The target is a 3'-5' exonuclease from Chloroflexota, or possibly one domain of that enzyme. The site takes in its N-terminal tail, the helix that follows, and a patch of helix, strand and loop from later in the chain. The binder is a 124-residue nanobody (VHH). All structures and binding effects described here are predicted by computation, and none has been measured in a laboratory.

Target sequence: MTIPSTEPLKQNAIQTAARWIAEKPVYIDTETTGLDKTDEIVEISIVDFDGSLLYSSLVKPSKAIPAETSRIHGITNEMVASSQNWLVQWPTIRNYLYGRTIAAYNAPFDVRMMQQSHAAYKFPWRENFKVVDVLPLYSDYRGVWNPARGSMKYFKLEEAGASFQIALPNAHRSTADSLLTRAVLHAMAGQPY

Starting nanobody: QVQLVESGGGLVQPGGSLRLSCVASGFTFSSFRYTIMGWFRQAPGKEREGLSLIAYYYGTVVSYSDSVKGRFTISRDNAKNTVYLQMNSLKPEDTAVYYCVAQFYVDGGFYGYWGQGTQVTVSS

In silico complex, binder last:
Amino acid sequence: MTIPSTEPLKQNAIQTAARWIAEKPVYIDTETTGLDKTDEIVEISIVDFDGSLLYSSLVKPSKAIPAETSRIHGITNEMVASSQNWLVQWPTIRNYLYGRTIAAYNAPFDVRMMQQSHAAYKFPWRENFKVVDVLPLYSDYRGVWNPARGSMKYFKLEEAGASFQIALPNAHRSTADSLLTRAVLHAMAGQPY
Amino acid sequence: QVQLVESGGGLVQPGGSLRLSCVASGFTFSSFRYTIMGWFRQAPGKEREGLSLIAYYYGTVVSYSDSVKGRFTISRDNAKNTVYLQMNSLKPEDTAVYYCVAQFYVDGGFYGYWGQGTQVTVSS
């Protein structure tokens, strides 16, 4: 199967990446108890527009982390046992996010997990953040069509990083992913990271 | 449930024009931050050929294959939840089943859908 040239999509992705970078966004990533409608955040990192770390913390969830989930991200119930819960940490987290463009890789997931973490404490979600998603932008940058699905191919963050040969300093889980998301966005725009 | 329904196909003489429509149901174009719509065709014994894409993600971006550039125009009407393919200067080589495709991004996933197809026949 052939497709039309995706070069216009790639050029739009490059220009959009440059526009988002100029907004001086913060970059977030979360680890969670799982992927379902009642799952909660167990780690969050916030990286500033210049790559500096603003916030990183484990979060004690209102329910246990399943063992299979701990095997995936390495965060155990013992590790979070002495951490503050989401509700206690939220004012500080919100302060770093308020008024900022928020960038993430697969951003709807991170936003949903913040909403679900609020809901675990019956705390209403009243936020109206500007959120931008690097995942579909990178898909446009690559321009790989999957005709069987009728969609652009999406790529995991690790694959996107590898495509630019990005090498970053060691960082834990969500901090490493936040830094990598920033680096991918900068690389698409042809800017240093 | 997302559905795409093509219409406007038929028999036309060389040099003629047709306008294909693709009506989407089960989602609203303007409800998503990221959508791609497109037209493909398949002639008997040939692989599917992508003709045009129209993407909406912080603006509108269109693309055409070389085989139809200058003759075909893709557009969309958000109020009618419809994407169009205006086909001018039709040739016998344009004879095929024409398919609409839509892609949107929601809740961490890409979702793509194909229409049933509509036959276009260009002959005297």
């Amino acid at each position: 199967m052939t497709i039309p040239s995706t070069e216009p999509l790639k050029q739009n992705a490059i220009q959009t990446a440059a526009r988002w970078i100029a907004e001086k966004p913060v970059y977030i990533d979360t680890e969670t108890t799982g992927l379902d409608k009642t799952d909660e955040i167990v780690e969050i990192s916030i990286v500033d527009f210049d790559g500096s770390l603003l916030y990183s913390s484990l979060v004690k969830p209102s329910k246990a982390i399943p063992a299979e989930t701990s095997r995936i991200h390495g965060i155990t119930n013992e590790m979070v046992a002495s951490s503050q819960n989401w509700l206690v940490q939220w004012p500080t987290i919100r302060n770093y996010l308020y008024g900022r463009t928020i960038a993430a890789y697969n951003a709807p997931f991170d936003v949903r997990m913040m909403q679900q973490s609020h809901a675990a404490y019956k705390f209403p979600w009243r936020e109206n953040f500007k959120v931008v998603d690097v995942l579909p932008l990178y898909s446009d940058y690559r321009g790989v069509w999957n005709p069987a699905r009728g969609s652009m191919k999406y790529f995991k963050l690790e694959e996107a990083g590898a495509s630019f040969q990005i090498a970053l300093p060691n960082a834990h889980r969500s901090t490493a992913d936040s830094l990598l998301t920033r680096a991918v966005l900068h690389a698409m725009a042809g800017q240093p990271y | 449930q997302v559905q795409l329904v093509e219409s406007g196909g038929g028999l036309v003489q060389p040099g003629g024009s047709l306008r294909l429509s693709c009506v989407a149901s089960g989602f609203t174009f303007s409800s998503f931050r990221y959508t791609i719509m497109g037209w493909f065709r398949q002639a008997p014994g040939k692989e599917r050929e992508g003709l045009s894409l129209i993407a909406y993600y912080y603006g509108t971006v269109v693309s055409y294959s070389d085989s139809v550039k200058g003759r075909f125009t893709i557009s969309r009407d958000n109020a009618k939840n419809t994407v169009y393919l205006q086909m001018n200067s039709l040739k016998p080589e344009d004879t095929a089943v024409y398919y609409c495709v839509a892609q949107f991004y929601v809740d961490g996933g890409f979702y793509g859908y194909w229409g049933q197809g509509t036959q276009v026949t260009v002959s005297s």

Residues are numbered sequentially along each chain, without an antibody numbering scheme. Every substitution is made in the binder, and each round is compared with the baseline, the best design up to that point.

Round 1 concerns Leu53 to Asn with Tyr105 to Leu: predicted binding worsens sharply. In the baseline, Leu53 in CDR2 rests against target Pro4 and Trp145. Tyr105 in CDR3 hydrogen-bonds to target Asn106 and Asp133 and lies against Pro108, Leu135 and Pro136. The variant cannot be placed reliably on the target. Asparagine is a poor substitute for a hydrophobic side chain, and leucine cannot make tyrosine's hydrogen bonds, so either change could be responsible.

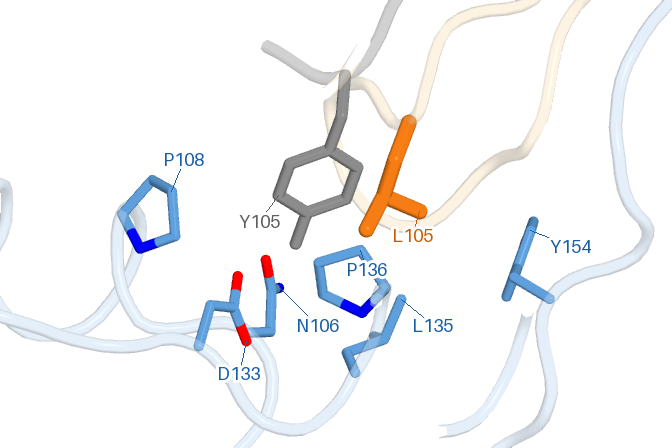
Tyr105 to Leu on the baseline pose, with the old side chain gray, the new one orange, and target residues including Asn106, Asp133 and Pro136 blue. The close-ups each come from a single predicted structure, whose polar contacts are dashed; the text goes by what most predictions agree on, which may be fewer bonds.

In a word, the prediction for Phe110 to Val in round 2 is neutral. The CDR3 phenylalanine covers target Leu135, Pro136, Ser139 and Tyr154. Valine keeps only Tyr154, but its backbone hydrogen-bonds to target Arg149, and binder Tyr105 now reaches target Tyr154 too. These gains may offset the lost ring. The baseline keeps Phe110.

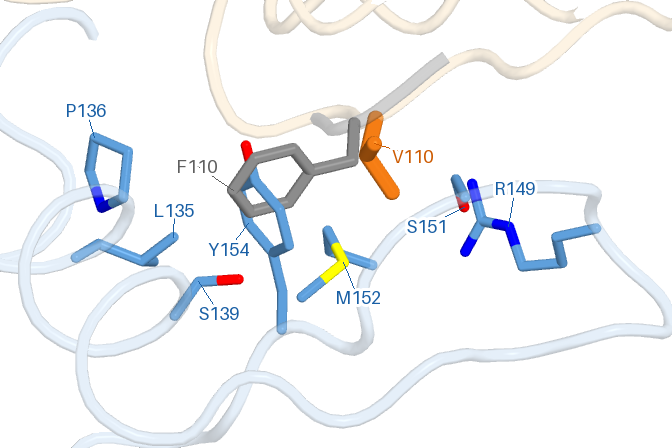
Phe110 to Val, with target Leu135, Pro136, Ser139, Arg149 and Tyr154.

Where Gly109 to Leu is made, in round 3, predicted affinity climbs. Neither residue makes a lasting contact with the target, and the salt bridge from binder Asp107 to target Arg112 is lost, so the contacts do not explain the gain. Replacing a flexible glycine may steady CDR3. Leu109 is carried forward.

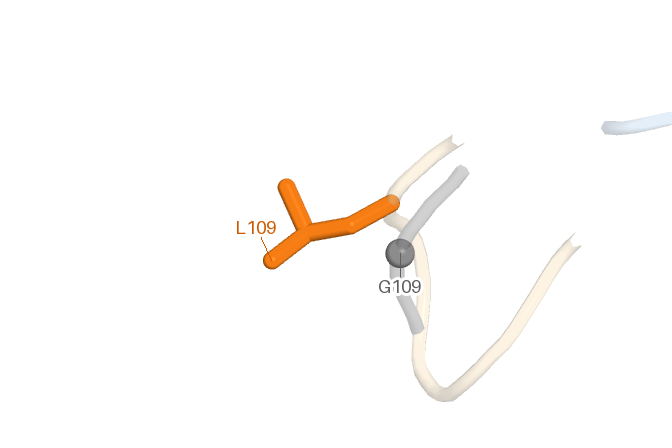
Gly109 to Leu, with no target residue near enough to draw.

The round 4 binder, with Val61 to Phe, is predicted to fall far below the baseline. Val61 in CDR2 sits against Pro8, Leu9 and Asn12 on the target's first helix. With phenylalanine, no dependable binding mode emerges. The compact valine probably fits this surface too closely for a ring to take its place.

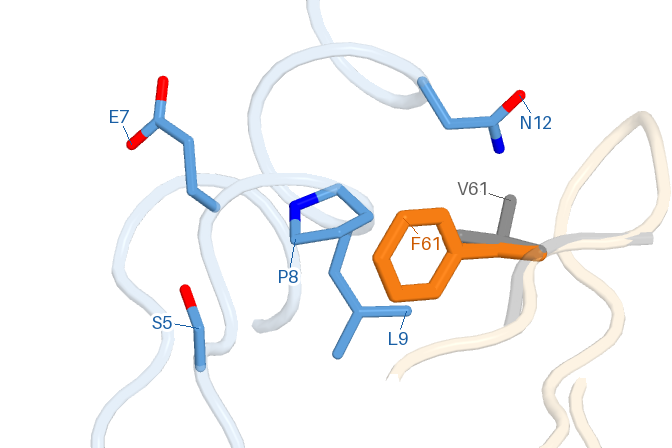
Val61 to Phe on the baseline pose, with target Pro8, Leu9 and Asn12.

Round 5 pairs Asp107 to Tyr with Phe110 to Met, and modelled binding worsens. Asp107 in CDR3 only grazes target Asn106 and Pro108 in this baseline, while tyrosine lies against target Arg112. Met110 retains target Tyr154 but gives up Leu135, Pro136 and Ser139. Since valine is tolerated at 110, losing the negative charge near Arg112 may matter, although the two effects are not separated.

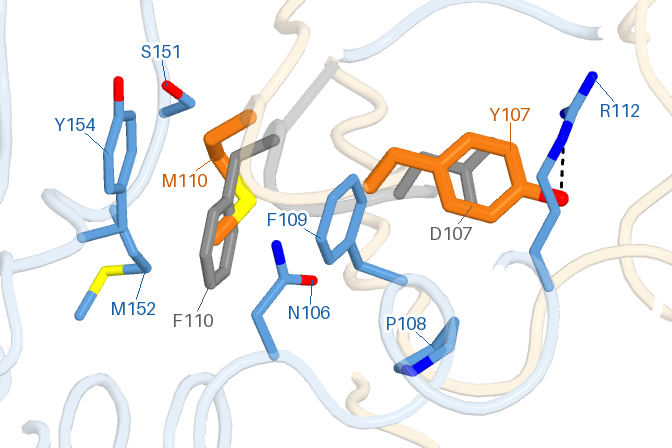
Asp107 to Tyr and Phe110 to Met, with target Asn106, Pro108, Arg112 and Tyr154.

For Tyr105 to His with Gly112 to Arg, in round 6, the computed verdict is much worse. The variant has no trustworthy placement. Histidine may be too short to reproduce the tyrosine's hydrogen bonds to target Asn106 and Asp133. Gly112 in CDR3 skims target Arg149, Gly150 and Ser151, where arginine would add bulk and bring like charges together.

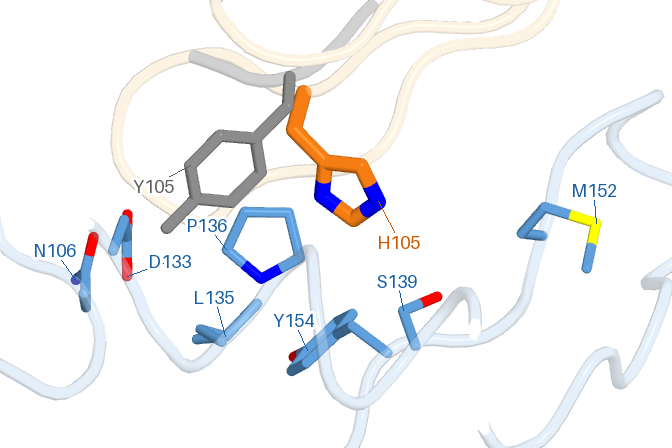
Tyr105 to His on the baseline pose, with target Asn106, Asp133, Leu135 and Pro136.

When round 7 makes Val61 to His and Phe110 to Ile, expected affinity drops steeply. No reliable complex shows what replaces the baseline's contacts at the target's first helix and around its Pro136. Isoleucine resembles the valine tolerated at 110, so the likelier cause is a larger, more polar ring at 61.

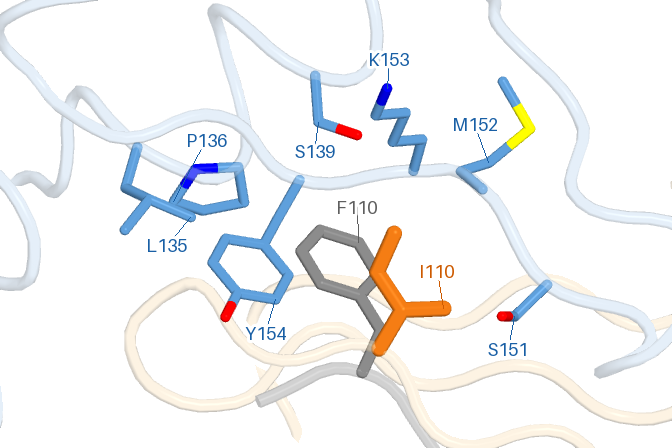
Phe110 to Ile on the baseline pose, with target Leu135, Pro136, Ser139 and Tyr154.

The binder with Tyr34 to Asn, in round 8, roughly matches the baseline in predicted binding. Tyr34 in CDR1 leans on target Pro136 and Asp140 and hydrogen-bonds to the latter, whereas asparagine just brushes Pro136. Binder Arg33 also loses its hydrogen bond to the backbone of target Val131. In possible compensation, binder Asp107 regains its salt bridge and Phe110 reaches target Lys153. Tyr34 stays.

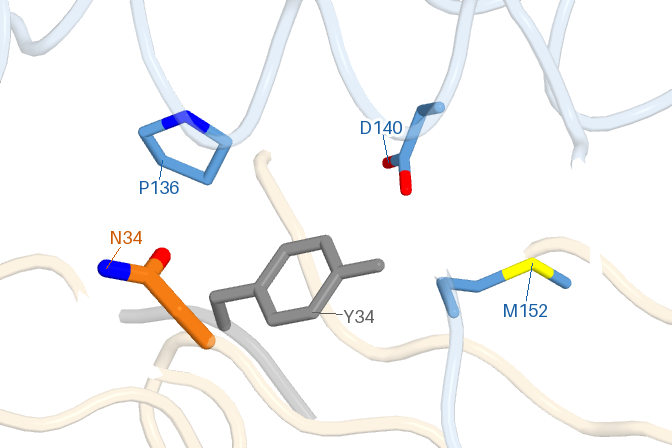
Tyr34 to Asn, with target Pro136, Asp140 and Met152.

Round 9 concerns Met37 to Asn: predicted binding improves. This CDR1 position has no persistent target contact with either side chain. Elsewhere, binder Val101 settles against target Gly150, and binder Asp107 forms its salt bridge with target Arg112. The effect appears indirect, perhaps through the way CDR3 is supported. Asn37 joins Leu109 in the baseline.

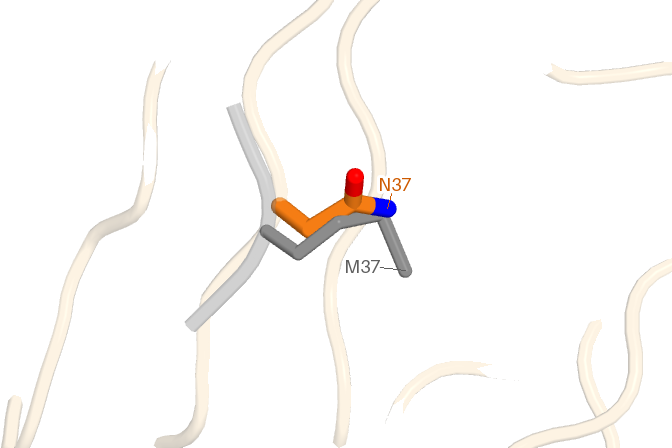
Met37 to Asn, with no target residue within drawing range.

Summed up briefly, Arg33 to Ser with Ala55 to Arg, in round 10, is predicted to be far worse. In the baseline, Arg33 in CDR1 hydrogen-bonds to the backbone of target Val131, and Ala55 in CDR2 touches target Leu9. The variant finds no convincing position. A long, charged side chain crowded against that leucine is a plausible cause, though the serine may contribute.

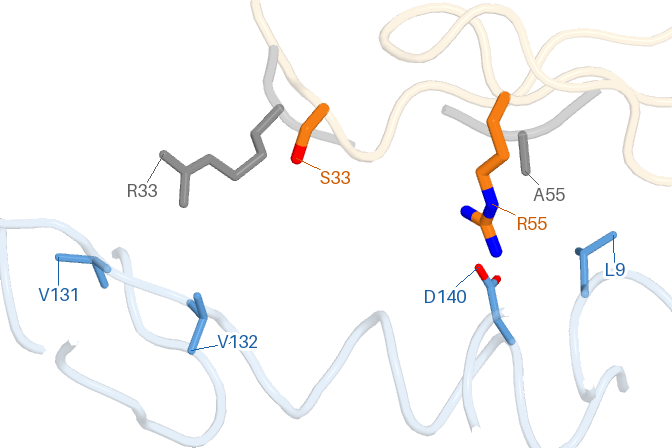
Arg33 to Ser and Ala55 to Arg on the baseline pose, with target Leu9, Val131, Val132 and Asp140.

Where Val61 to Asn and Gln103 to Leu are made, in round 11, modelled affinity falls a long way. Gln103 in CDR3 lies along target Ser151 and Met152 and hydrogen-bonds to the Met152 backbone, which a leucine side chain cannot do. Asparagine is near valine in size but polar, and probably suits target Pro8 and Leu9 poorly. The variant's placement is uncertain, and neither change is isolated.

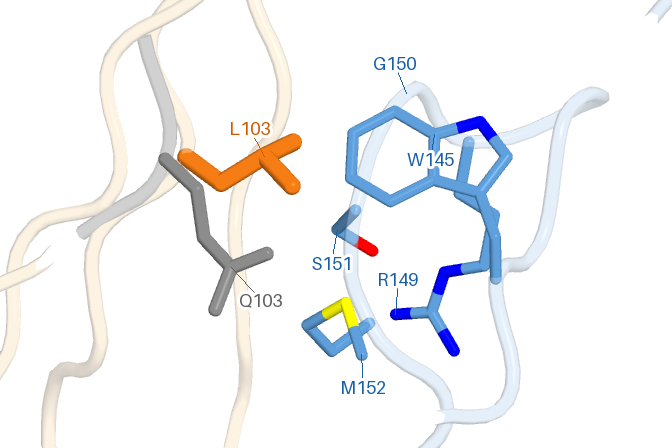
Gln103 to Leu on the baseline pose, with target Trp145, Ser151 and Met152.

The round 12 binder, with Tyr57 to Trp and Asp107 to Trp, is predicted to underperform the baseline. Tyr57 in CDR2 fits against target Trp20, Pro136 and Leu137 and hydrogen-bonds to the Asp133 backbone. Tryptophan loses Trp20 and that bond, while gaining contact with target Asp140 and a bond from its own backbone to target Asn12. Trp107 trades the salt bridge for contact with target Pro108, and binder Ala55 parts from target Leu9. The larger rings seem not to repay what they displace.

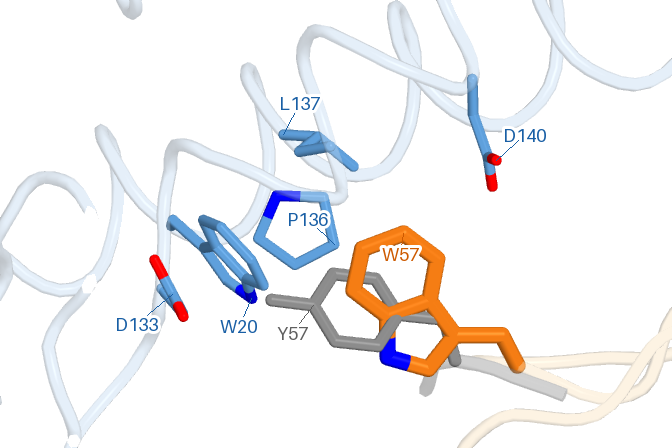
Tyr57 to Trp, with target Trp20, Asp133, Pro136, Leu137 and Asp140.

Round 13 combines Arg33 to Gln with Gln103 to Pro, and computed binding worsens. Gln33 preserves the hydrogen bond to target Val131. Pro103 keeps target Ser151 but loses both the packing and the bond with Met152, and binder Tyr105 lets go of target Asp133. This suggests that proline disturbs CDR3, although it is not tested alone.

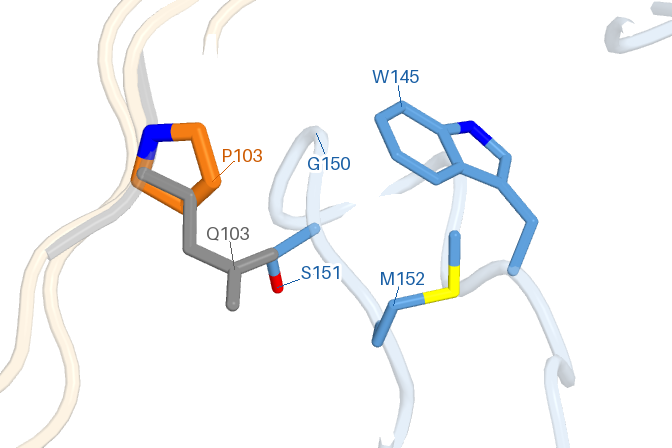
Gln103 to Pro, with target Trp145, Gly150, Ser151 and Met152.

The one-word prediction for Gly108 to Asn, in round 14, is worse. The backbone of this CDR3 glycine hydrogen-bonds to target Asn106, while asparagine merely rests against that residue. The binder also loses the Arg33 hydrogen bond, the Asp107 salt bridge and the packing of Tyr105 against target Asp133. Glycine may permit a loop shape that supports these contacts.

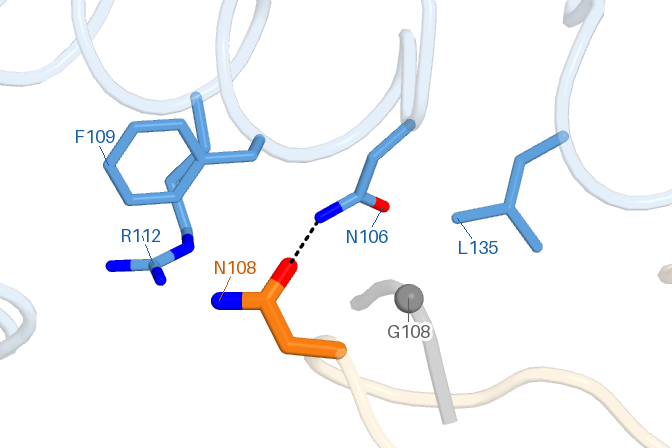
Gly108 to Asn, with target Asn106, Phe109, Arg112 and Leu135.

When round 15 makes Arg33 to Pro and Gln103 to Val, predicted affinity climbs steeply. Pro33 has no stable target contact, and the hydrogen bonds to target Val131 and Met152 disappear, as does the binder's Asp107 salt bridge. Val103, however, lies against target Trp145 as well as Ser151, and the backbone of binder Tyr57 gains a bond to target Asn12. Hydrophobic contact with the tryptophan may outweigh the polar losses, and proline may stiffen CDR1, but the credit belongs to the pair. Both enter the baseline.

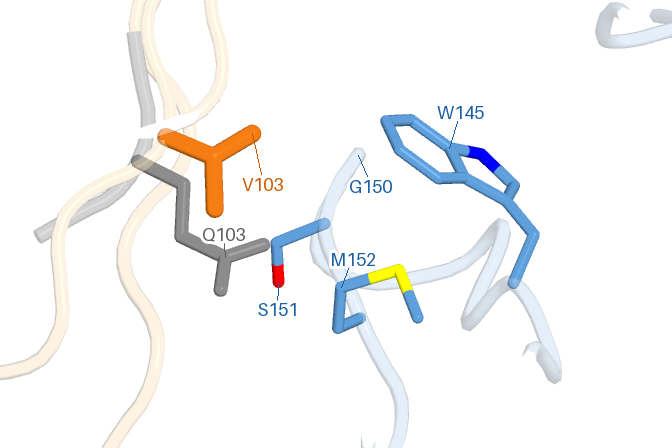
Gln103 to Val, with target Trp145, Gly150, Ser151 and Met152.

The binder with Gly112 to Tyr, in round 16, is expected to trail the baseline by a wide margin. Glycine scarcely meets the target loop from Arg149 to Ser151, whereas tyrosine presses against target Gly150, Ser151 and Met152. The added contact does not account for the loss. The binder may need glycine's small size or backbone freedom here.

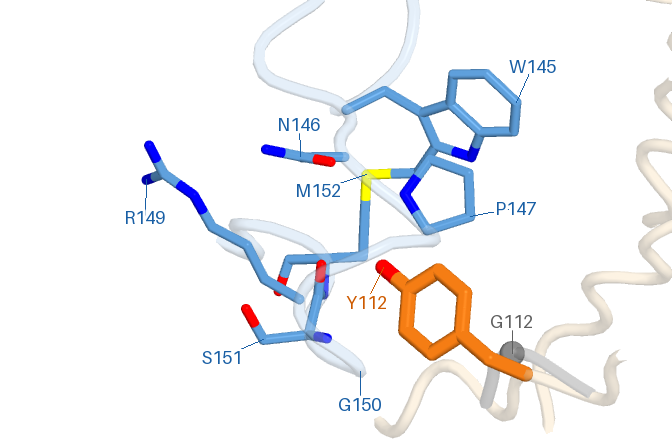
Gly112 to Tyr, with target Arg149, Gly150, Ser151 and Met152.

Round 17 concerns Tyr34 to Asn with Val103 to Ser: predicted binding worsens greatly. Asn34 keeps target Pro136 but loses Asp140. Ser103 restores the hydrogen bond to the target Met152 backbone but leaves Trp145, and binder Tyr57 loses its bond to target Asp133. Because Tyr34 to Asn alone is neutral on an earlier baseline, the loss of valine's hydrophobic contact is the likelier cause.

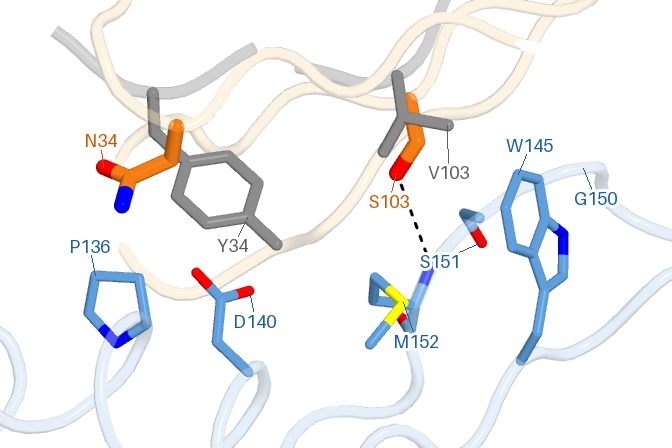
Tyr34 to Asn and Val103 to Ser, with target Pro136, Asp140, Trp145, Ser151 and Met152.

For Val61 to Trp, in round 18, the computed verdict is far worse. Valine sits against target Pro8, Leu9 and Asn12 in the baseline, and the variant yields no credible complex. As with phenylalanine and histidine, the ring is probably too large for the space beside the helix.

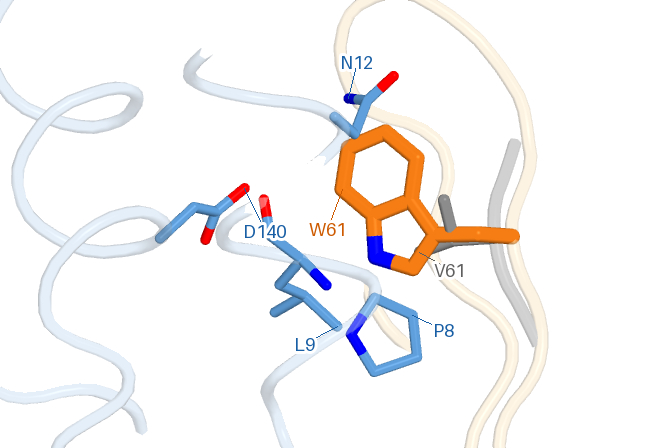
Val61 to Trp on the baseline pose, with target Pro8, Leu9 and Asn12.

The best design overall is that of round 15, which is predicted to bind far better than the start. It carries Arg33 to Pro, Met37 to Asn, Gln103 to Val and Gly109 to Leu, and its interface is modelled with confidence.

Final nanobody: QVQLVESGGGLVQPGGSLRLSCVASGFTFSSFPYTINGWFRQAPGKEREGLSLIAYYYGTVVSYSDSVKGRFTISRDNAKNTVYLQMNSLKPEDTAVYYCVAVFYVDGLFYGYWGQGTQVTVSS

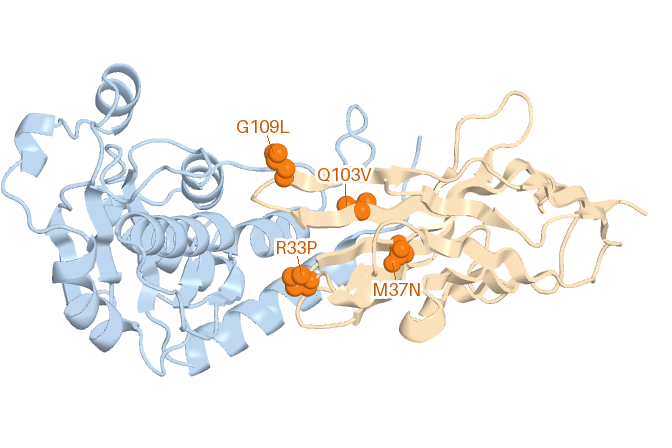
The whole final complex, with the target pale blue, the binder pale orange and the side chains that differ from the start as orange spheres.

The predictions favor a binder that lays aromatic side chains around target Pro136 and adds hydrogen bonds nearby. Binder Tyr57 and Tyr105 both bond to target Asp133, while Tyr58 links target Thr16 and Trp20 with the strand at Val131. Binder Tyr34 and Phe110 are more forgiving, each accepting a smaller residue on its own. Framework residues Phe40, Glu47, Arg48, Gly50 and Trp114 hold the target's N-terminal tail, though neither they nor Tyr58 are varied.

The favored binder also has compact hydrophobic residues where the chains meet closely: Leu53 at target Pro4, Ala55 and Val61 at the first helix, and Val103 at target Trp145. The evidence is firmest for Val61, since the others change only in pairs. Glycine is preferred at binder positions 108 and 112, while Asn37 and Leu109 help without steady contact, and Pro33 may do the same. The predictions argue against rings at 61 and bulk at 112 and, less directly, against polar residues at 61 or 103, arginine at 55 and replacing the tyrosine at 57 or 105. An extra contact or hydrogen bond is not enough by itself to raise predicted affinity for this target.